# Sequence variants of a minibinder against a Gp6-like head-tail connector protein

The target is a Gp6-like head-tail connector protein from Intestinimonas.

Target sequence: MKLSEILVSDVAEYVREEGDEPLLPHILDAARRYVLDYTGLSAEEADGHADLSIAALAVCADLYDRRTTAITGTIIAENPVVAQILGAHAVNLL

Starting minibinder sequence: SMKRRIRRYERLLEWLYKRFGDRPEFKEVLDRHFEELEKAAESGDDEEILKVLENFIIDFARELREREEKKKNSN

Here is the predicted structure of the unmutated complex.
Amino acid sequence: MKLSEILVSDVAEYVREEGDEPLLPHILDAARRYVLDYTGLSAEEADGHADLSIAALAVCADLYDRRTTAITGTIIAENPVVAQILGAHAVNLL
Amino acid sequence: SMKRRIRRYERLLEWLYKRFGDRPEFKEVLDRHFEELEKAAESGDDEEILKVLENFIIDFARELREREEKKKNSN
């Protein structure tokens, strides 16, 4: 699955939220932006890497559990799945 | 809590199965981790369960990434 193809309904199913949670679209936007900013990839380039969709969903779950769109280093540093996936793509920036 | 983190990873695995379950990468990684997953679940040790779930997801993401790089480098 491409990063750009993740739907708000995918996030809702993943976190098992019923109905319309108004924060979910903003959570998804924040997660996508974080993945792009962290990797340094354009949206088009990121769509070539299916594993980035996994990282984005993991970020969505962390943001949802905290009920926020603000990503902090503590959230990402404490999630080894996100750290390992994003770190693998960030090697080119070093 | 640790149990909440375990539930989140279990749901992520359900999503991965739904989207990637027919991929050879998924089956290969599942076969590689199956005994560890089973042993951790039987232990009731939340720290072990969490670690094994995280390792499975990380390993699967690596397999996806490596398969995509091979496609880029072929013909």
């Amino acid at each position: 699955m491409k990063l750009s193809e993740i739907l708000v309904s995918d996030v809702a199913e993943y976190v098992r939220e019923e109905g319309d949670e108004p924060l979910l679209p903003h959570i998804l936007d924040a997660a996508r932006r974080y993945v792009l900013d962290y990797t340094g990839l354009s949206a088009e380039e990121a769509d070539g890497h299916a594993d980035l969709s996994i990282a984005a969903l993991a970020v969505c779950a962390d943001l949802y559990d905290r009920r926020t769109t603000a990503i902090t280093g503590t959230i990402i540093a404490e999630n080894p799945v996100v750290a390992q996936i994003l770190g693998a793509h960030a090697v080119n920036l070093l | 809590s640790m149990k909440r983190r375990i539930r989140r990873y279990e749901r992520l695995l359900e999503w991965l199965y739904k989207r990637f379950g027919d991929r050879p990468e998924f089956k290969e990684v599942l076969d590689r981790h199956f005994e560890e997953l089973e042993k951790a679940a039987e232990s009731g040790d939340d720290e072990e369960i969490l670690k094994v779930l995280e390792n499975f997801i990380i390993d699967f993401a690596r397999e996806l990434r490596e398969r995509e790089e091979k496609k880029k480098n072929s013909n």

All structures and effects described here are computed predictions, and real binding may differ.

## 1. R8F

R8F, in the binder's first helix, is predicted to be neutral. Arg8 lies against target Val15 and forms a salt bridge with target Asp65. Phe8 gives up the charge pair but spreads over target Tyr14, Val15, Ala61, Tyr64 and Asp65, which may compensate. The starting design remains the parent for the next variant.

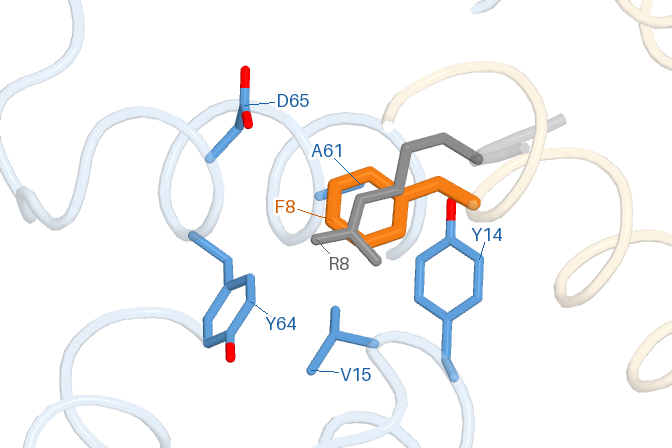
R8F with target Tyr14, Val15, Ala61, Tyr64 and Asp65; the old side chain is gray, the new one orange and the target's residues blue. These views use one predicted model apiece and draw its polar contacts as dashes; the text follows the consensus of the predictions, so the two can differ.

## 2. R8Q

With R8Q, predicted binding is about unchanged. Gln8 touches target Ala61 and replaces the salt bridge to target Asp65 with a hydrogen bond, while binder Arg5 pairs with target Asp62. A positive charge at position 8 thus appears dispensable. The swap is not kept.

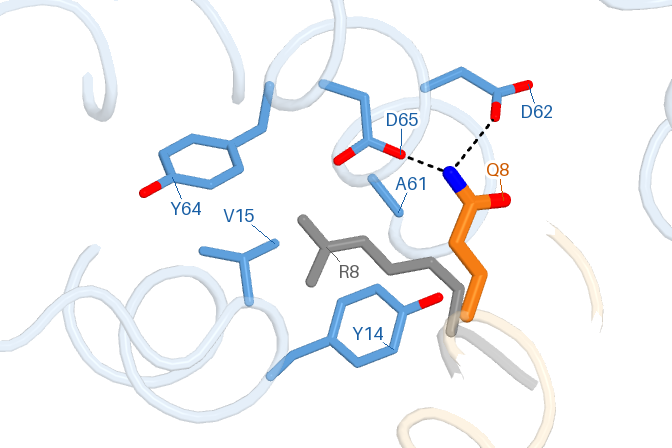
R8Q with target Val15, Ala61, Asp62 and Asp65.

## 3. R11E

R11E gives a better predicted binder. Arg11, in the first helix, hydrogen-bonds to the backbone of target Val15 but sits near the like charge of target Arg16. Glu11 still rests against target Tyr14 and Arg16 and forms a salt bridge with the latter, so turning repulsion into attraction is the likely benefit. Binder Trp15 also gains a hydrogen bond to the backbone of target Asp10. This variant becomes the parent.

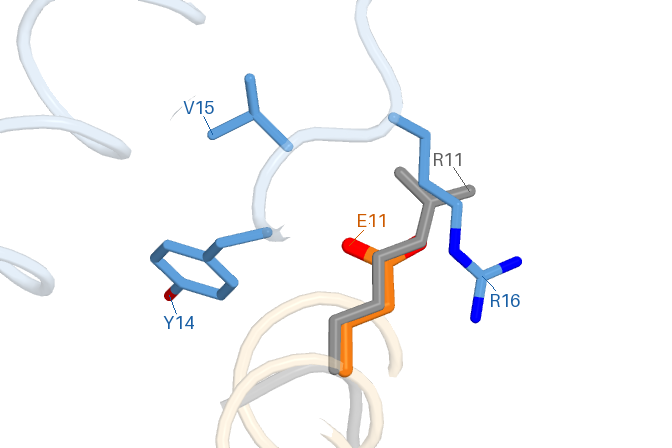
R11E with target Tyr14, Val15 and Arg16.

## 4. R5T

The R5T swap is predicted to be neutral and is not retained. In the parent, Arg5 only grazes target Glu78 and Pro80, and the shorter Thr5 makes no lasting contact. This first-helix position seems to contribute little.

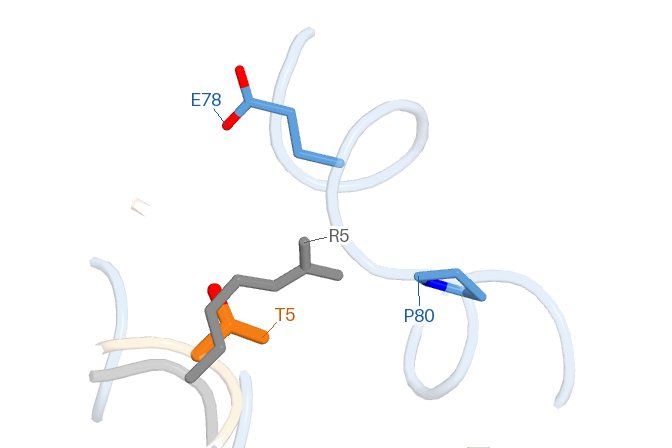
R5T with target Glu78 and Pro80.

## 5. I57Q, A61R, L64Y

Combining I57Q, A61R and L64Y in the third helix makes the design much less likely to bind, by the model. The parent's Ile57, Ala61 and Leu64 meet target Val81, Ile85 and Ala50, respectively. The variant cannot be placed reliably on the target, so its contacts are unknown. Polar or bulky groups may suit this nonpolar surface poorly, but no single swap can be blamed. The parent stands.

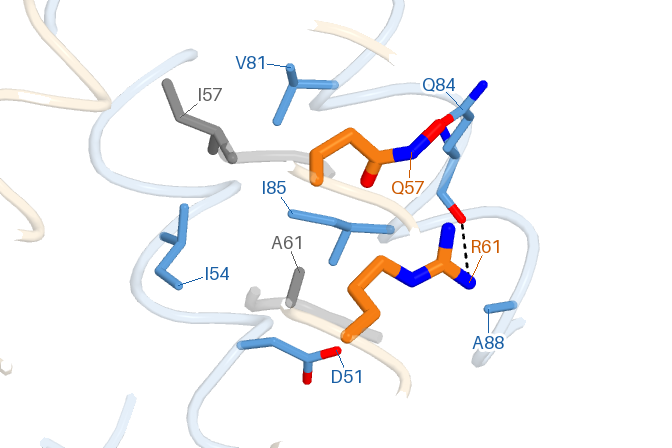
I57Q and A61R with target Ile54, Val81, Gln84 and Ile85.

## 6. K39R

K39R leaves the design about as likely to bind, by the model. Neither side chain at this second-helix position engages the target steadily, and the charge is conserved. The swap is not adopted.

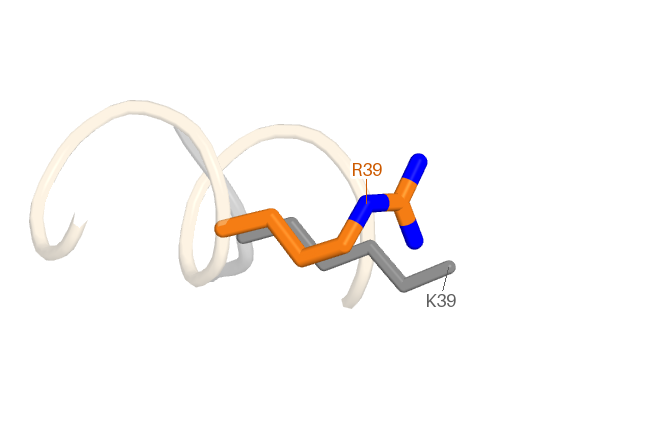
K39R, with no target residue near enough to draw.

## 7. L12I, F20V, R65H

Together, L12I, F20V and R65H yield a far poorer predicted binder, and the parent is retained. Ile12 keeps target Tyr14 but trades target Leu57 for Ala58. Val20 loses the faint contact of Phe20 with target Met1. In the third helix, His65 hydrogen-bonds to target His49 but lacks the salt bridge to Asp51 and the contact with Ala88 that Arg65 provides. The changes at 12 and 65 are both plausible causes.

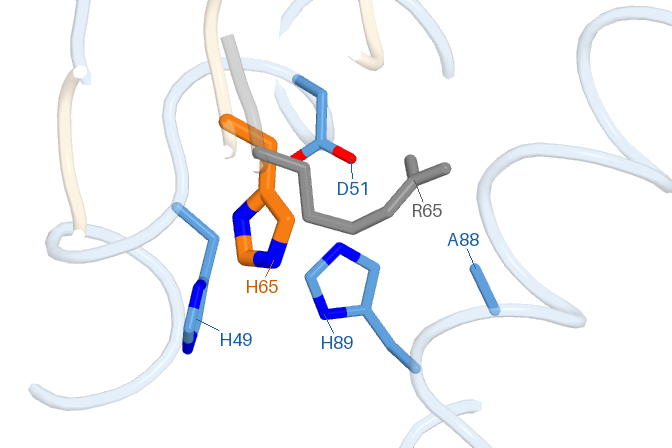
R65H with target His49, Asp51, Ala88 and His89.

## 8. Y9H

Y9H has no appreciable effect on predicted binding and is set aside. Tyr9, in the first helix, rests on target Val81, which the smaller His9 scarcely reaches. Close packing here appears not to be essential.

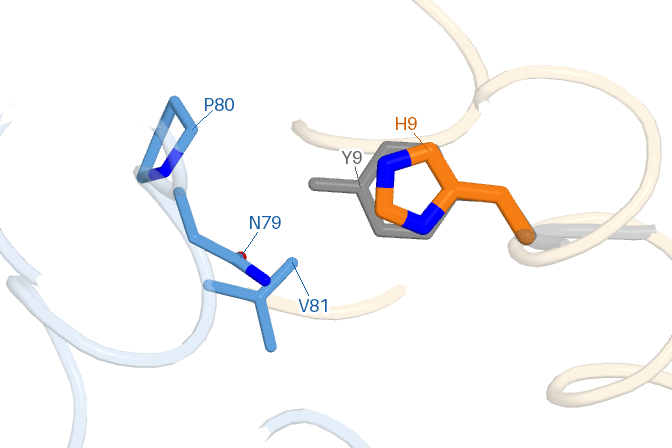
Y9H with target Asn79, Pro80 and Val81.

## 9. W15Y, E54V, A61K

The combination of W15Y, E54V and A61K is predicted to be deleterious and is not carried forward. Like Trp15, Tyr15 covers target Met1, Asp10, Glu13, Tyr14 and Leu57. Val54 adds target Val81 to the Pro80 contact of Glu54, and Lys61 keeps target Ile85 while reaching Asp51 and hydrogen-bonding to Gln84. However, binder Leu12 loses target Leu57, and binder Ile58 loses target Pro80 and Val81. The new contacts may come at the expense of neighboring hydrophobic packing.

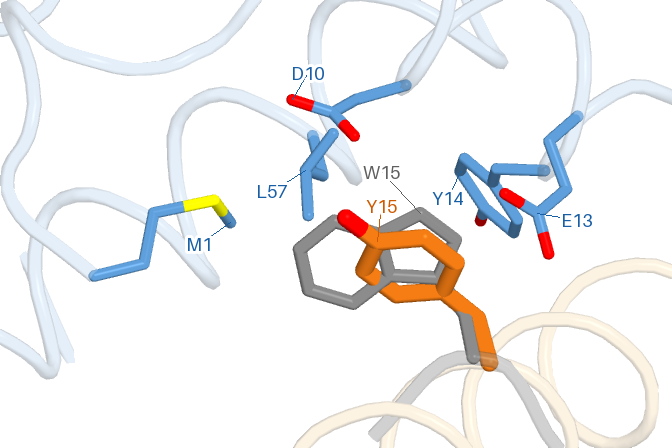
W15Y with target Met1, Asp10, Glu13, Tyr14 and Leu57.

## 10. L12V

L12V alone makes a poorer predicted binder, so Leu12 stays. Leucine spans target Tyr14 and Leu57, whereas the shorter, β-branched valine reaches only Tyr14. Binder Arg8 and Glu11 also lose interactions with that tyrosine. Leucine's reach and shape probably help seat the first helix.

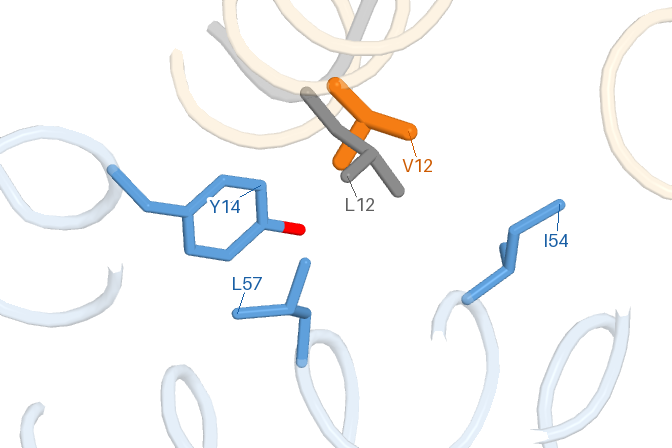
L12V with target Tyr14, Ile54 and Leu57.

## 11. R8E, L12M, W15N

With R8E, L12M and W15N, the design is far less likely to bind, by the model, and the parent is unchanged. The binder shifts on the target. Glu8 and Asn15 make no stable contact, and Met12 meets target Ile54 instead of Tyr14 and Leu57. An acid may be repelled by target Asp65, and asparagine cannot cover the surface that tryptophan does, but these effects are not separated.

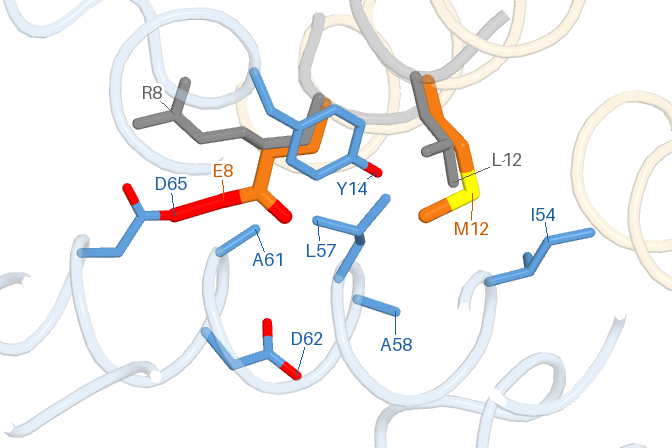
R8E and L12M with target Tyr14, Ile54, Leu57, Asp62 and Asp65.

## 12. R7E, R19I, I57L

R7E, R19I and I57L are predicted to be neutral as a set and are not kept. Binder position 7 stays clear of the target. Ile19 exchanges the salt bridges of Arg19 with target Asp10 and Glu13 for contact with target Met1, and binder Leu57 meets target Val81 just as isoleucine does. Those salt bridges seem replaceable in this combination.

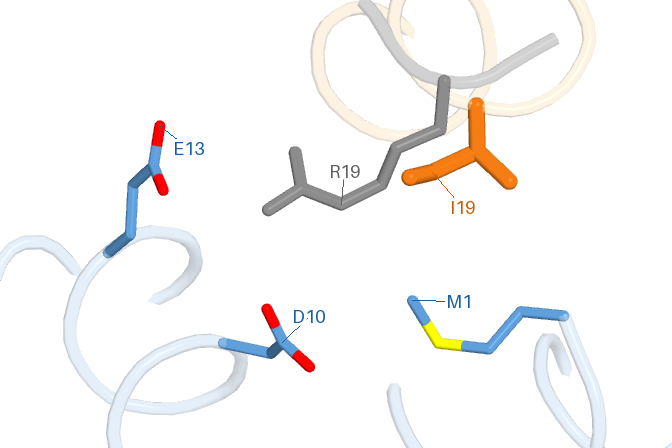
R19I with target Met1, Asp10 and Glu13.

## 13. L12Q, E54K, I58A

The variant carrying L12Q, E54K and I58A is a much poorer predicted binder and is discarded. Gln12 retains target Tyr14 but not Leu57. Lys54 touches target Pro80 as Glu54 does, while binder Ala58 keeps only Val81 of the target Pro80, Val81 and Gln84 patch covered by Ile58. Thinner hydrophobic packing on both the first and third helices is a likely explanation.

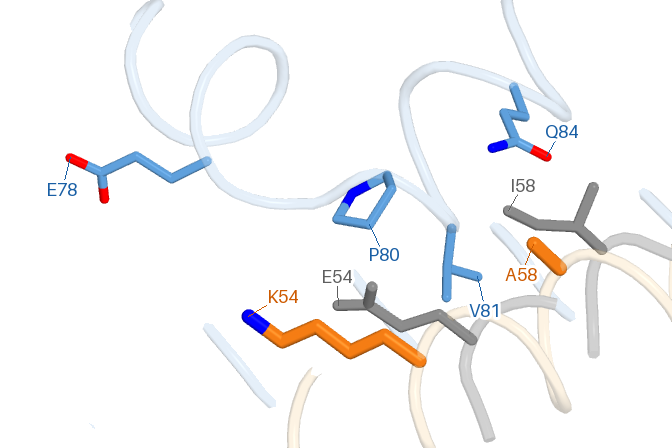
I58A and E54K with target Glu78, Pro80, Val81 and Gln84.

## 14. R4P, H33N, L64N

R4P, H33N and L64N together are predicted to be beneficial, and this variant becomes the parent. Pro4 drops the contact of Arg4 with target Asp65, binder position 33 remains off the interface, and Asn64 only brushes target Ala50, where Leu64 rested. Binder Ala61 gains target Asp51, and binder Glu68 meets target His49 and the Ala50 backbone. These Glu68 contacts also appear in neutral and poorer variants, so the contacts do not clearly explain the gain, and no swap can be credited alone.

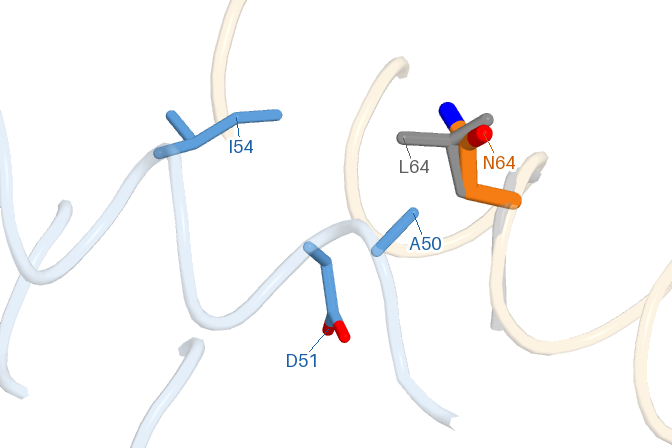
L64N with target Ala50, Asp51 and Ile54.

## 15. E11K, W15K, V52A

Introducing E11K, W15K and V52A is predicted to be strongly deleterious, and none is retained. Lys11 forfeits the salt bridge with target Arg16. Lys15 merely grazes target Glu13 in place of tryptophan's broad coverage, and binder Leu12 loses target Tyr14. Binder position 52 has no steady contact in either design, so the two lysines are the likelier causes.

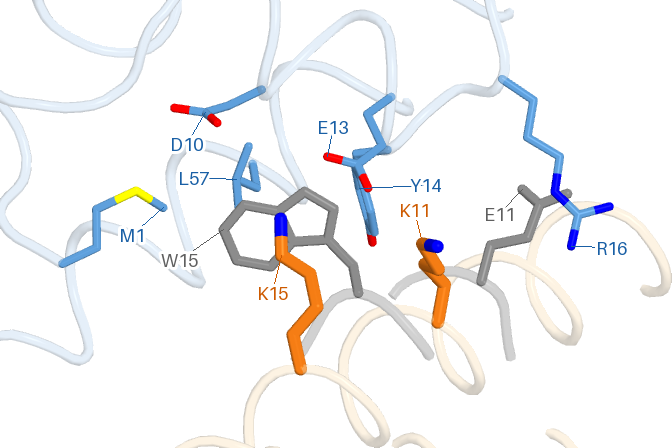
W15K and E11K with target Asp10, Glu13, Tyr14, Arg16 and Leu57.

## 16. K18R, N64M, R65I

K18R, N64M and R65I make the design less likely to bind, by the model, so the parent stands. Arg18 turns a marginal contact with target Glu13 into a salt bridge, and Met64 reaches target Ile54. Ile65, however, still touches target Asp51 but cannot pair with its charge, and it loses target Ala88 and His89. Binder Phe60 and Ala61 also leave target Ile54 and Ile85, respectively. These third-helix losses may outweigh the gains.

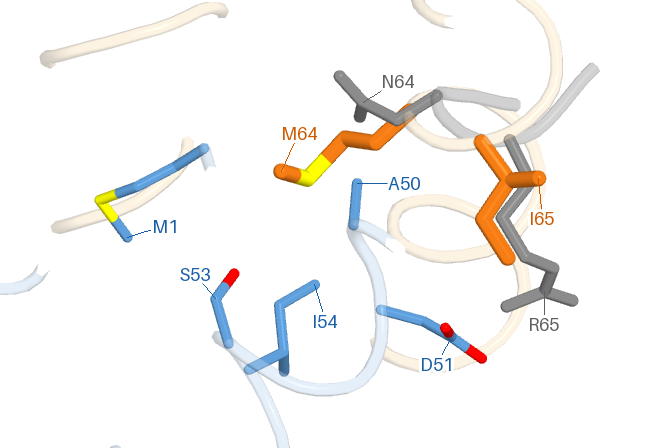
R65I and N64M with target Ala50, Asp51 and Ile54, the old binder laid onto the new pose.

## 17. E36A

Predicted binding is essentially the same with E36A, which is not kept. Neither Glu36 nor Ala36, in the binder's second helix, makes sustained contact with the target.

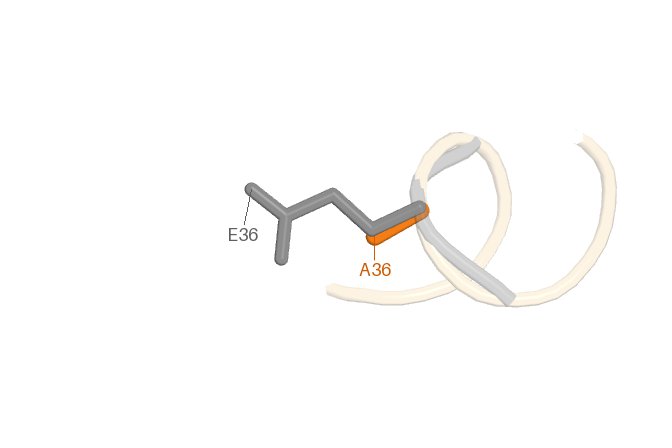
E36A, with no target residue in drawing range.

## Final design and target preferences

The best design is variant 14, carrying R4P, R11E, H33N and L64N. It is a far better predicted binder than the starting design, and its interface is modelled with confidence.

Final sequence: SMKPRIRRYEELLEWLYKRFGDRPEFKEVLDRNFEELEKAAESGDDEEILKVLENFIIDFARENREREEKKKNSN

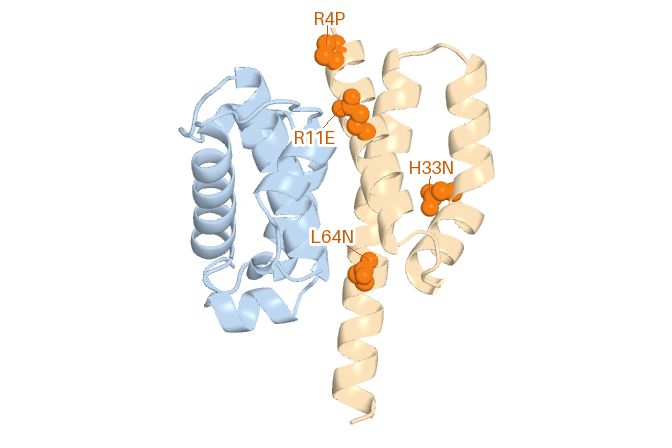
The final complex, with the target pale blue, the binder pale orange and side chains that differ from the start as orange spheres.

The predictions favor a binder that engages this target through its first and third helices. On the first, they favor an acid at position 11 opposite target Arg16 and leucine at 12 across target Tyr14 and Leu57, the preferences best supported by single swaps. A large aromatic at 15, ideally tryptophan, is also favored, although it is tested only in combinations. Binder position 8 accepts arginine, phenylalanine or glutamine, and positions 5, 9 and 19 appear tolerant.

On the third helix, where the evidence comes from combined swaps, the predictions favor aliphatic side chains at 57 and 58 over target Val81 and its neighbors, a small residue at 61 against target Ile85, and arginine at 65 paired with target Asp51. Binder position 64 does not need to be hydrophobic.

The choices to avoid, by the model, are a positive charge at binder position 11 and a shorter or β-branched residue at 12. Less certainly, the predictions also disfavor an acid at 8, a nonaromatic residue at 15, truncation at 58, long basic side chains at 61 and loss of the arginine at 65.